Scientist: This site mixes exposed hydrophobic side chains with acidic and basic ones, so an antibody has to cover greasy surface without burying charges unpaired. The target is a phage tail assembly protein from Campylobacterales: MARKAKVIKFEEPIIVGGKEIKEVSMRVPKGKDLKAVSHIVDTHERDMTMVSNLCDLNATMNDFDEMDGKELQQLKKELIVFLT

The starting antibody Fv is: VH: QVQLQESGAELMKPGASVKLSCKTSGYEFKRFLIEWLKQRPGHGLEWVGEIGPKNGIAKYNEKFKGRATFTADTSSNMAYMQLSSLTTEDSAIYYCARSKWLSFGRFDYWGQGTSVTVSS VL: DIVMTQSPSSLSVSAGEKVTLSCKSSQSLLSRFFGLNAVAWYQQKPGQAPKLLIYGASKLYSGVPDRFTGSGSGTDFTLTISSVQAEDLAVYYCQNTYYYPYTFGAGTKLELK

The predicted pose of the binder on its target:
């Protein structure tokens, strides 16, 4: 069976562009997704760029700065699960 | 090579609607935002808004909300902006631009601009 | 809305001179999560679309000459051209890249004497 997109349900909604988001679907990262961010030196920028692409998340830098740490780490954890 | 090619100049009357197009090539259209900008002589650059071509989600500068509508067609790599209820204040050059990765607001490739003239 | 205030509105210099352009934001643009200031700089030559020069306040975009340097933090940002060339004649815009709407300064016009 091929790997499938992961639905990530948040305990508390995240705010993206002033809107509450209760869940996202993270696509399976492919080699082209890794290459698309390979020029980004800062790992936080790289990871969140990849998360934004894979989840179709139109978040601003302010949205990430104000995101609760729990939901932010949930997104980062799920990305890492796909890559390890 | 990344290219954004915009539609030709438009001469419009007040109260009309105009639909501008932005044809993209040389990159994966679905993976980047399309930004729309307005530039009037002497007024600099103004962000009109953006659309994610894959999910169709658009964000608008409140100054244009209700009058501007963004669409995208991923089968043709085309983005569109429709601006309704035109006034002479809408006379400007309108750009489409690509945002480098979703959500970070920097515009790395621009179209050549479309001149819209609204005169009574 | 985040207001971006640029100064001077225009500047006349000789080729080879060092110039510094100022941009001030109405609120801090420092992203503590990303560890960068959410500011971009653009160059617009007559009859052309803007071109990205600097992002993250200080990061040079690919293909941009290294005579362009961005700096600053919080609310105060500068673009420096270490030795102005004839092809640098343009209007320069700073941009808030932190939050919607992505606002621009009014621009600084760079002219040769």
């Amino acid at each position: 069976m091929a790997r499938k997109a992961k639905v990530i349900k948040f305990e508390e909604p995240i705010i993206v562009g002033g809107k509450e988001i209760k869940e996202v679907s993270m696509r399976v990262p492919k080699g082209k997704d890794l290459k698309a961010v390979s020029h980004i030196v800062d790992t936080h920028e790289r990871d969140m760029t990849m998360v934004s692409n894979l989840c179709d998340l139109n978040a601003t830098m302010n949205d990430f700065d104000e995101m609760d740490g729990k939901e932010l780490q949930q997104l980062k954890k799920e990305l890492i699960v796909f890559l390890t | 090579q990344v290219q954004l090619q915009e539609s030709g100049a438009e001469l419009m009357k007040p109260g009309a609607s105009v639909k501008l197009s932005c044809k993209t090539s040389g990159y994966e259209f679905k993976r980047f935002l399309i930004e729309w900008l307005k530039q009037r002589p002497g007024h600099g650059l103004e962000w009109v808004g953006e659309i994610g071509p894959k999910n169709g989600i658009a964000k608008y500068n409140e100054k244009f909300k209700g009058r501007a509508t963004f669409t995208a067609d991923t089968s043709s790599n085309m983005a569109y902006m429709q601006l309704s209820s035109l006034t002479t204040e809408d006379s400007a050059i309108y750009y489409c631009a690509r945002s480098k990765w979703l959500s970070f607001g920097r515009f790395d490739y621009w179209g050549q601009g479309t001149s819209v003239t609204v005169s009574s | 809305d985040i207001v971006m205030t640029q100064s001077p509105s225009s500047l006349s210099v000789s080729a080879g001179e060092k110039v510094t352009l100022s941009c001030k934001s109405s609120q801090s643009l420092l992203s503590r999560f990303f560890g960068l200031n959410a500011v971009a700089w653009y160059q617009q030559k007559p009859g052309q679309a803007p071109k990205l020069l600097i992002y993250g306040a200080s990061k040079l975009y690919s293909g941009v000459p290294d005579r362009f340097t961005g700096s600053g933090s919080g609310t105060d940002f500068t673009l420096t051209i270490s030795s102005v060339q004839a092809e640098d004649l343009a209007v320069y815009y700073c941009q808030n890249t932190y939050y919607y709407p992505y606002t621009f300064g009014a621009g600084t016009k760079l002219e040769l004497k």

I number each chain sequentially, marking heavy-chain residues H: and light-chain residues L:, with no prefix for the target. Where do we begin?

Colleague: With a caution: the structures and binding effects here may look convincing, but all are computed and none measured. Initially, L:F33 and L:F34 lie against a hydrophobic patch around M48 and F64, L:S31 and L:Y98 hydrogen-bond to D65, and the heavy chain reaches toward D56. Each variant is built on the running best and compared with it.

Scientist: What do H:K54N in CDR-H2 and H:F104Y in CDR-H3 do together?

Colleague: The modelled interaction gets stronger, and both are carried forward. H:K54 forms a salt bridge with D56 but sits near the positive R27; asparagine hydrogen-bonds to D56 without that repulsion. At H:104, phenylalanine's contact with M61 gives way to tyrosine packing against E45 and hydrogen-bonding to it. Either mutation could be responsible.

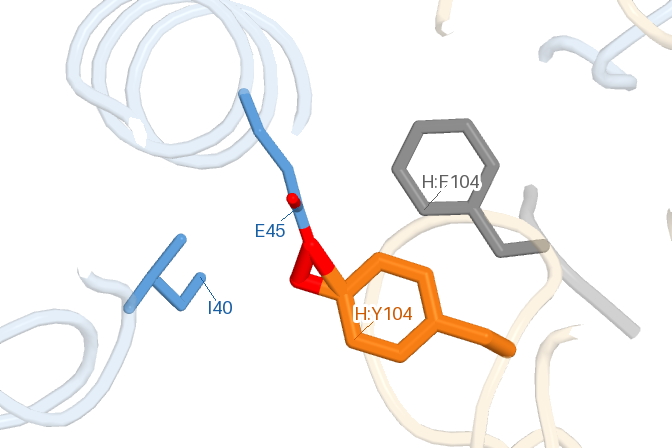
H:F104Y near I40 and E45, with the old side chain gray, the new one orange and target residues blue. These views use one predicted model apiece and draw its polar contacts as dashes; the text goes by what most predictions agree on, which may be fewer bonds.

Scientist: And H:L102F in CDR-H3 with L:Y98M in CDR-L3?

Colleague: The modelled interaction is essentially unchanged, so the running best stays. Phenylalanine keeps the leucine's contact with T49 but loses F64. Methionine preserves the packing on M61 and N62 and the backbone bond to N62, but gives up tyrosine's other hydrogen bonds to N62 and D65. The contacts don't explain why these losses cost so little.

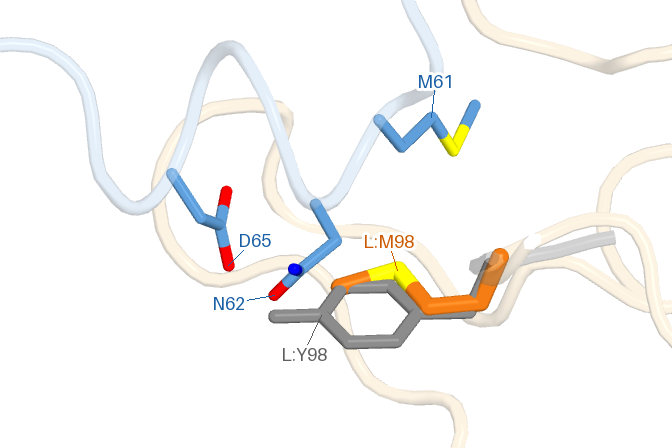
L:Y98M beside M61, N62 and D65.

Scientist: What about H:S103D, also in CDR-H3?

Colleague: This strengthens the modelled interaction and becomes the running best. Serine rests against M61, whereas aspartate only grazes I40 and T49. Elsewhere H:I57 gains contact with K19 and L:L36 with E45, while several hydrogen bonds disappear. The aspartate has no clear partner, so the benefit may be indirect.

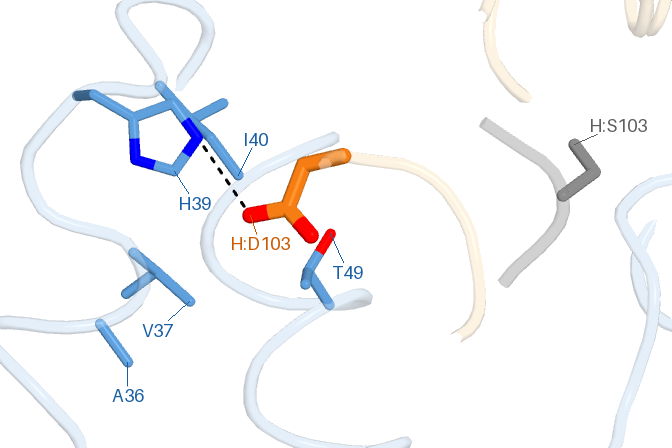
H:S103D with A36, V37, H39, I40 and T49.

Scientist: How does H:R31G in CDR-H1 fare?

Colleague: The modelled interaction becomes much weaker. Arginine lies along R27, despite their like charges, and forms a salt bridge with D56. Glycine makes no lasting contact, and the K19 and E45 contacts just gained are lost. The arginine's reach and charge probably anchor this edge of the interface.

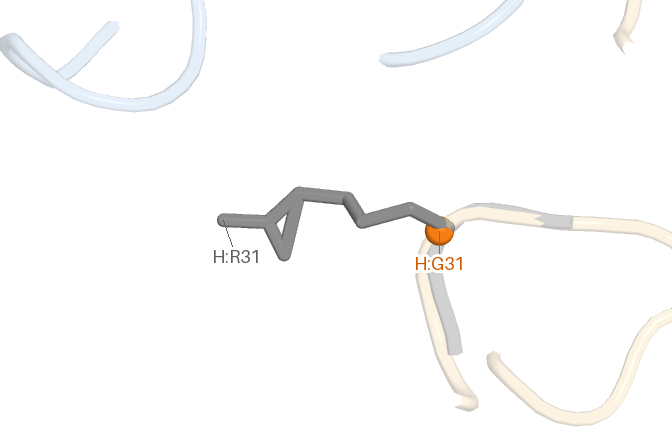
H:R31G, with no target residue close enough to draw.

Scientist: Suppose H:R31G comes with its neighbor, H:K30T.

Colleague: Again the modelled interaction is far weaker. Threonine loses the lysine's faint contact with D56, and glycine merely brushes A36. The antibody shifts, bringing H:N55 and H:I57 onto D56. Since H:R31G alone is so costly, this says little about threonine.

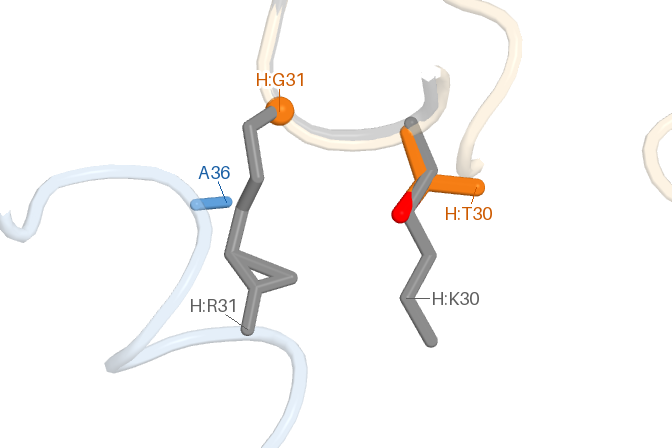
H:R31G and H:K30T, with A36.

Scientist: What happens with H:W101P and H:D103S in CDR-H3?

Colleague: We get a stronger modelled interaction, and both mutations enter the running best. Tryptophan lies against T49 and S52, while proline meets N58 instead. The restored serine only skims H39, T49 and N53, and L:F34 gains contact with E45. Proline may hold the loop in a suitable shape, though its effect isn't separated from the serine's.

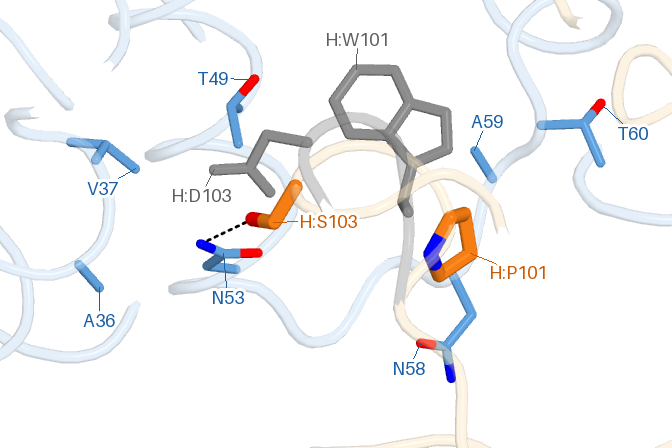
H:W101P and H:D103S among target residues including T49, N53 and N58.

Scientist: And L:L36P, in CDR-L1?

Colleague: That weakens the modelled interaction greatly. Leucine spans E45 and M61, but proline hardly reaches M61. Across the interface, H:R31 trades its D56 salt bridge for one with D33. Lost hydrophobic coverage and a constrained backbone could both contribute.

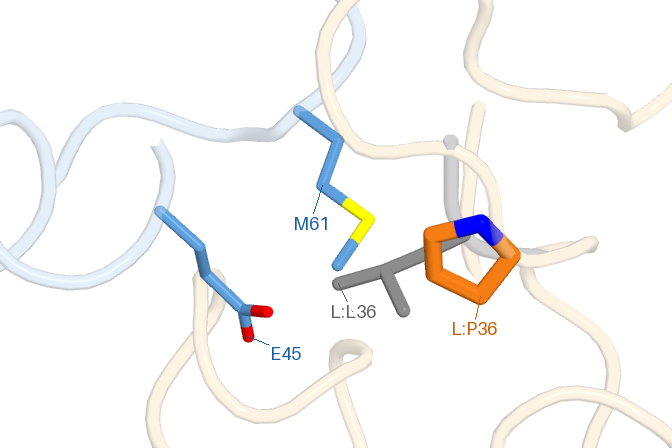
L:L36P beside E45 and M61.

Scientist: What does H:L33S do in CDR-H1?

Colleague: The modelled interaction gets weaker. Leucine packs against N58, and serine hydrogen-bonds to it instead. H:L102 also loses T49, and L:F34 loses E45. Even beside a polar residue, a snug nonpolar fit seems worth more than a hydrogen bond that must compete with water.

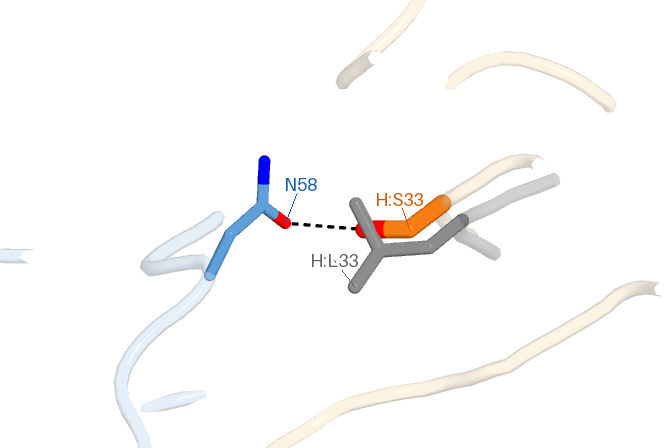
H:L33S beside N58.

Scientist: How about H:N54I in CDR-H2 with L:Y99V in CDR-L3?

Colleague: The pair gives a weaker modelled interaction. Asparagine only grazes D56 and N58 in the running best, while isoleucine presses against D56. Valine keeps tyrosine's contact with N62, but H:K100 loses N53 and L:L36 loses M61. A hydrocarbon against a carboxylate may be unfavorable, or the smaller valine may fill its space less well.

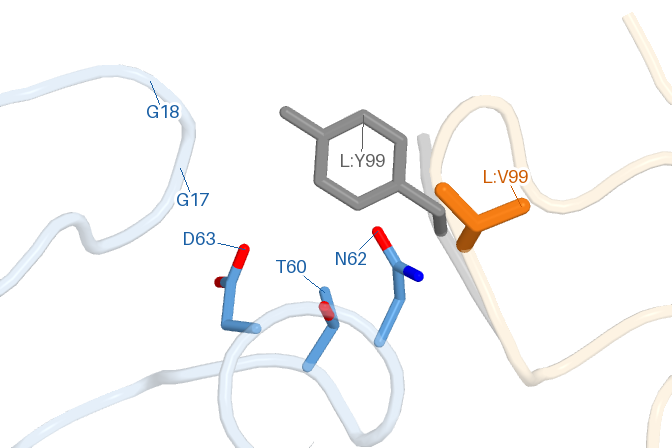
L:Y99V with G17, G18, T60, N62 and D63.

Scientist: And L:S31E in CDR-L1 with L:Y99F?

Colleague: The modelled interaction is much weaker, and no reliable binding arrangement emerges. In the running best, L:S31 sits against M61 and hydrogen-bonds to D65, while L:Y99 touches N62. Glutamate would plausibly crowd that spot and repel D65, but this variant can't separate the two mutations.

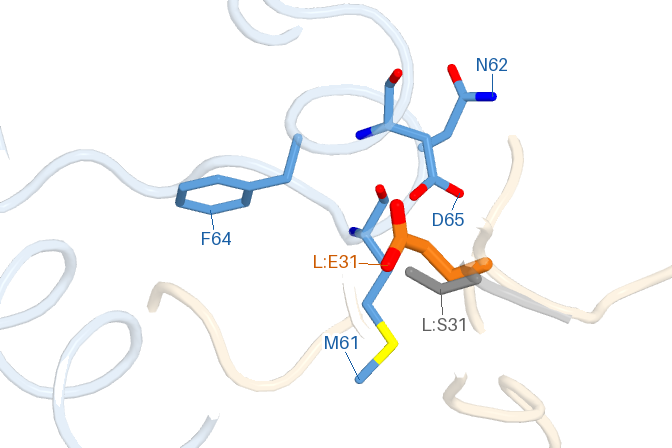
L:S31E overlaid on the running best's pose, with M61, N62, F64 and D65.

Scientist: What of H:R31D in CDR-H1 with L:L30N in CDR-L1?

Colleague: Together they make the modelled interaction far weaker. Neither new residue holds a contact, so the arginine's link to R27 and D56 goes, as does the leucine's light touch on D65. Aspartate might seem a match for R27, but it is short and shares D56's charge. Losing the arginine is the likelier cause, given H:R31G.

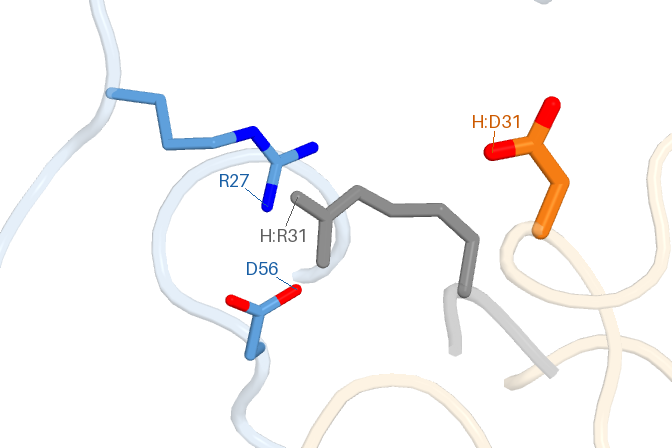
H:R31D with R27 and D56.

Scientist: What does L:S31V do by itself?

Colleague: It greatly weakens the modelled interaction, leaving the antibody without a trustworthy placement. Valine is uncharged and only a little larger than serine, but it is branched and cannot hydrogen-bond to D65. I infer that the space beside M61 suits a small hydroxyl-bearing side chain.

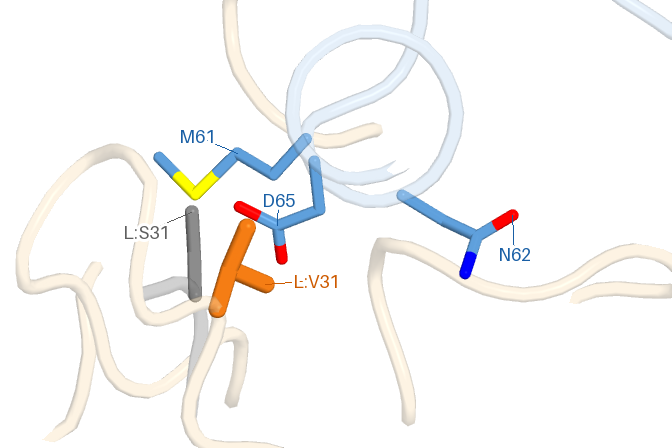
L:S31V overlaid on the running best's pose, with M61, N62 and D65.

Scientist: And H:K100M in CDR-H3?

Colleague: A weaker modelled interaction results. Lysine lies against N53, whereas methionine, similar in length but uncharged, settles on T49. H:R31 also leaves R27 and D56 for D33 and A36. The lysine may help keep the heavy chain in position.

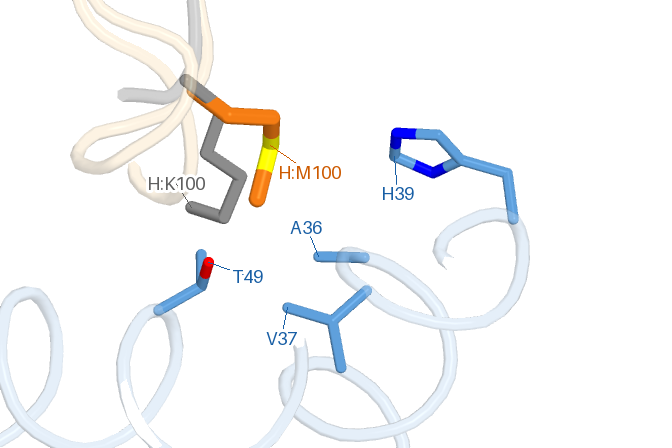
H:K100M with A36, V37, H39 and T49.

Scientist: What about L:S31N with L:A38R, both in CDR-L1?

Colleague: The modelled interaction weakens sharply, with no dependable pose. Asparagine could in principle replace serine's hydrogen bond to D65, but it is bulkier. Arginine puts a long, charged side chain where alanine just reaches M61. Either could crowd that methionine.

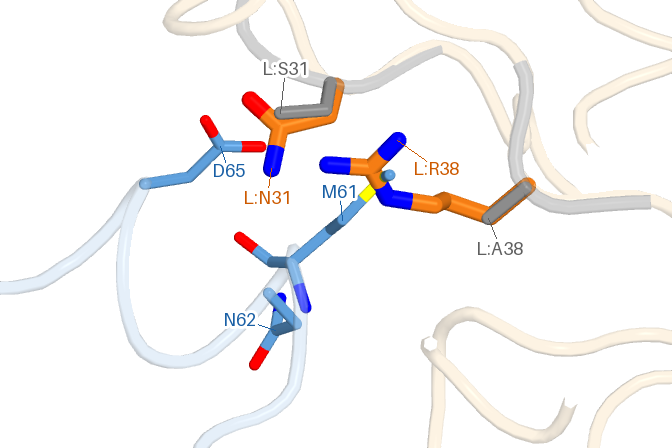
L:S31N and L:A38R overlaid on the running best's pose, with M61, N62 and D65.

Scientist: How do H:R31S and H:L33P in CDR-H1 fare?

Colleague: They leave the modelled interaction much weaker. Serine holds neither R27 nor D56, and proline keeps only a trace of leucine's contact with N58. New hydrogen bonds to the target's backbone form elsewhere, apparently without compensating. Both positions lose reach, consistent with their earlier single mutations.

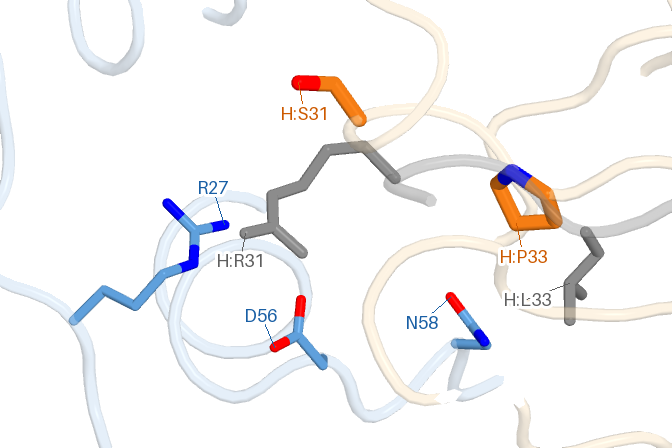
H:R31S and H:L33P with R27, D56 and N58.

Scientist: And H:I57Q in CDR-H2 with H:K100S in CDR-H3?

Colleague: Here the modelled interaction gets weaker. Isoleucine packs against K19, which glutamine scarcely touches, and serine loses the lysine's contact with N53. As with H:K100M, H:R31 moves from D56 to D33. That hints at a shared cause, though the glutamine may contribute too.

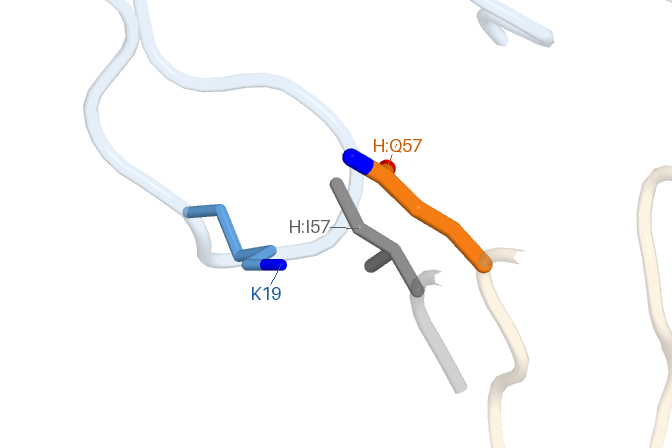
H:I57Q beside K19.

Scientist: What does L:Y99F do alone?

Colleague: The modelled interaction stays about the same, and the mutation isn't kept. Phenylalanine touches N62 more lightly than tyrosine, so the hydroxyl seems dispensable. This points to L:S31E as the main problem in their earlier pairing.

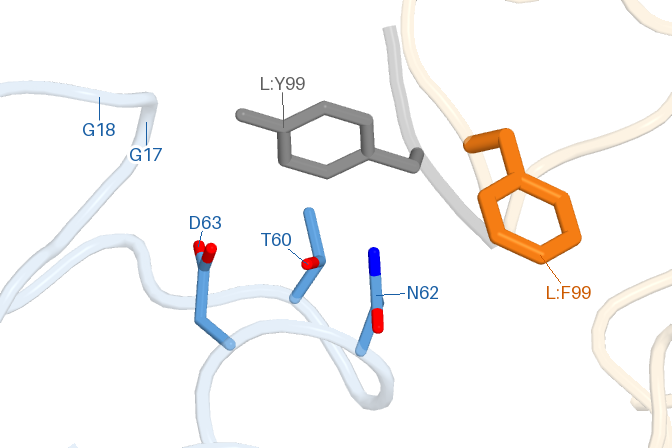
L:Y99F with G17, G18, T60, N62 and D63.

Scientist: So which design is best overall?

Colleague: The one carrying H:K54N, H:W101P and H:F104Y, with H:103 back to serine. Its modelled interaction is much stronger than the starting antibody's, and its interface is predicted with confidence. Its sequence is: VH: QVQLQESGAELMKPGASVKLSCKTSGYEFKRFLIEWLKQRPGHGLEWVGEIGPNNGIAKYNEKFKGRATFTADTSSNMAYMQLSSLTTEDSAIYYCARSKPLSYGRFDYWGQGTSVTVSS VL: DIVMTQSPSSLSVSAGEKVTLSCKSSQSLLSRFFGLNAVAWYQQKPGQAPKLLIYGASKLYSGVPDRFTGSGSGTDFTLTISSVQAEDLAVYYCQNTYYYPYTFGAGTKLELK

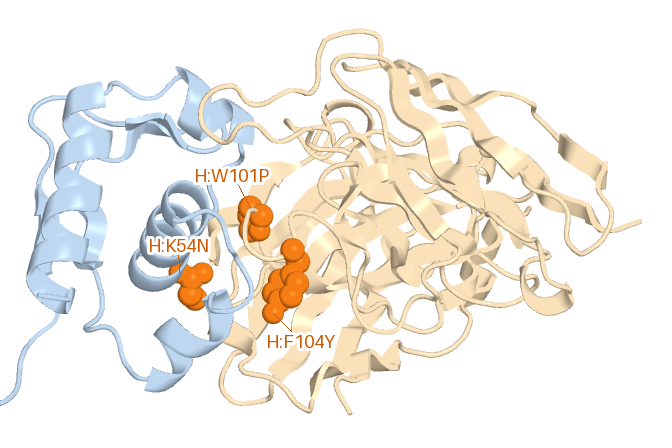
The final complex, with the target pale blue, the binder pale orange and side chains that differ from the start as orange spheres.

Scientist: What does this target want from a binder?

Colleague: The predictions favor hydrophobic coverage of M48, M61 and F64, bordered by well-placed polar groups. L:F33, L:F34 and H:L102 supply that coverage, though the two phenylalanines are never varied, and L:L36 extends it toward E45. A small serine at L:31 fits between M61 and D65. On the heavy chain, they favor arginine at H:31 for D56, leucine at H:33 against N58, and lysine at H:100 against N53. Asparagine at H:54, proline at H:101 and tyrosine at H:104 are supported only in combinations, while L:99 accepts either tyrosine or phenylalanine.

They argue against enlarging L:S31, shortening H:R31 or H:L33, putting proline at L:36, and removing the charge at H:100. Nor do they favor giving up good packing just to add a hydrogen bond.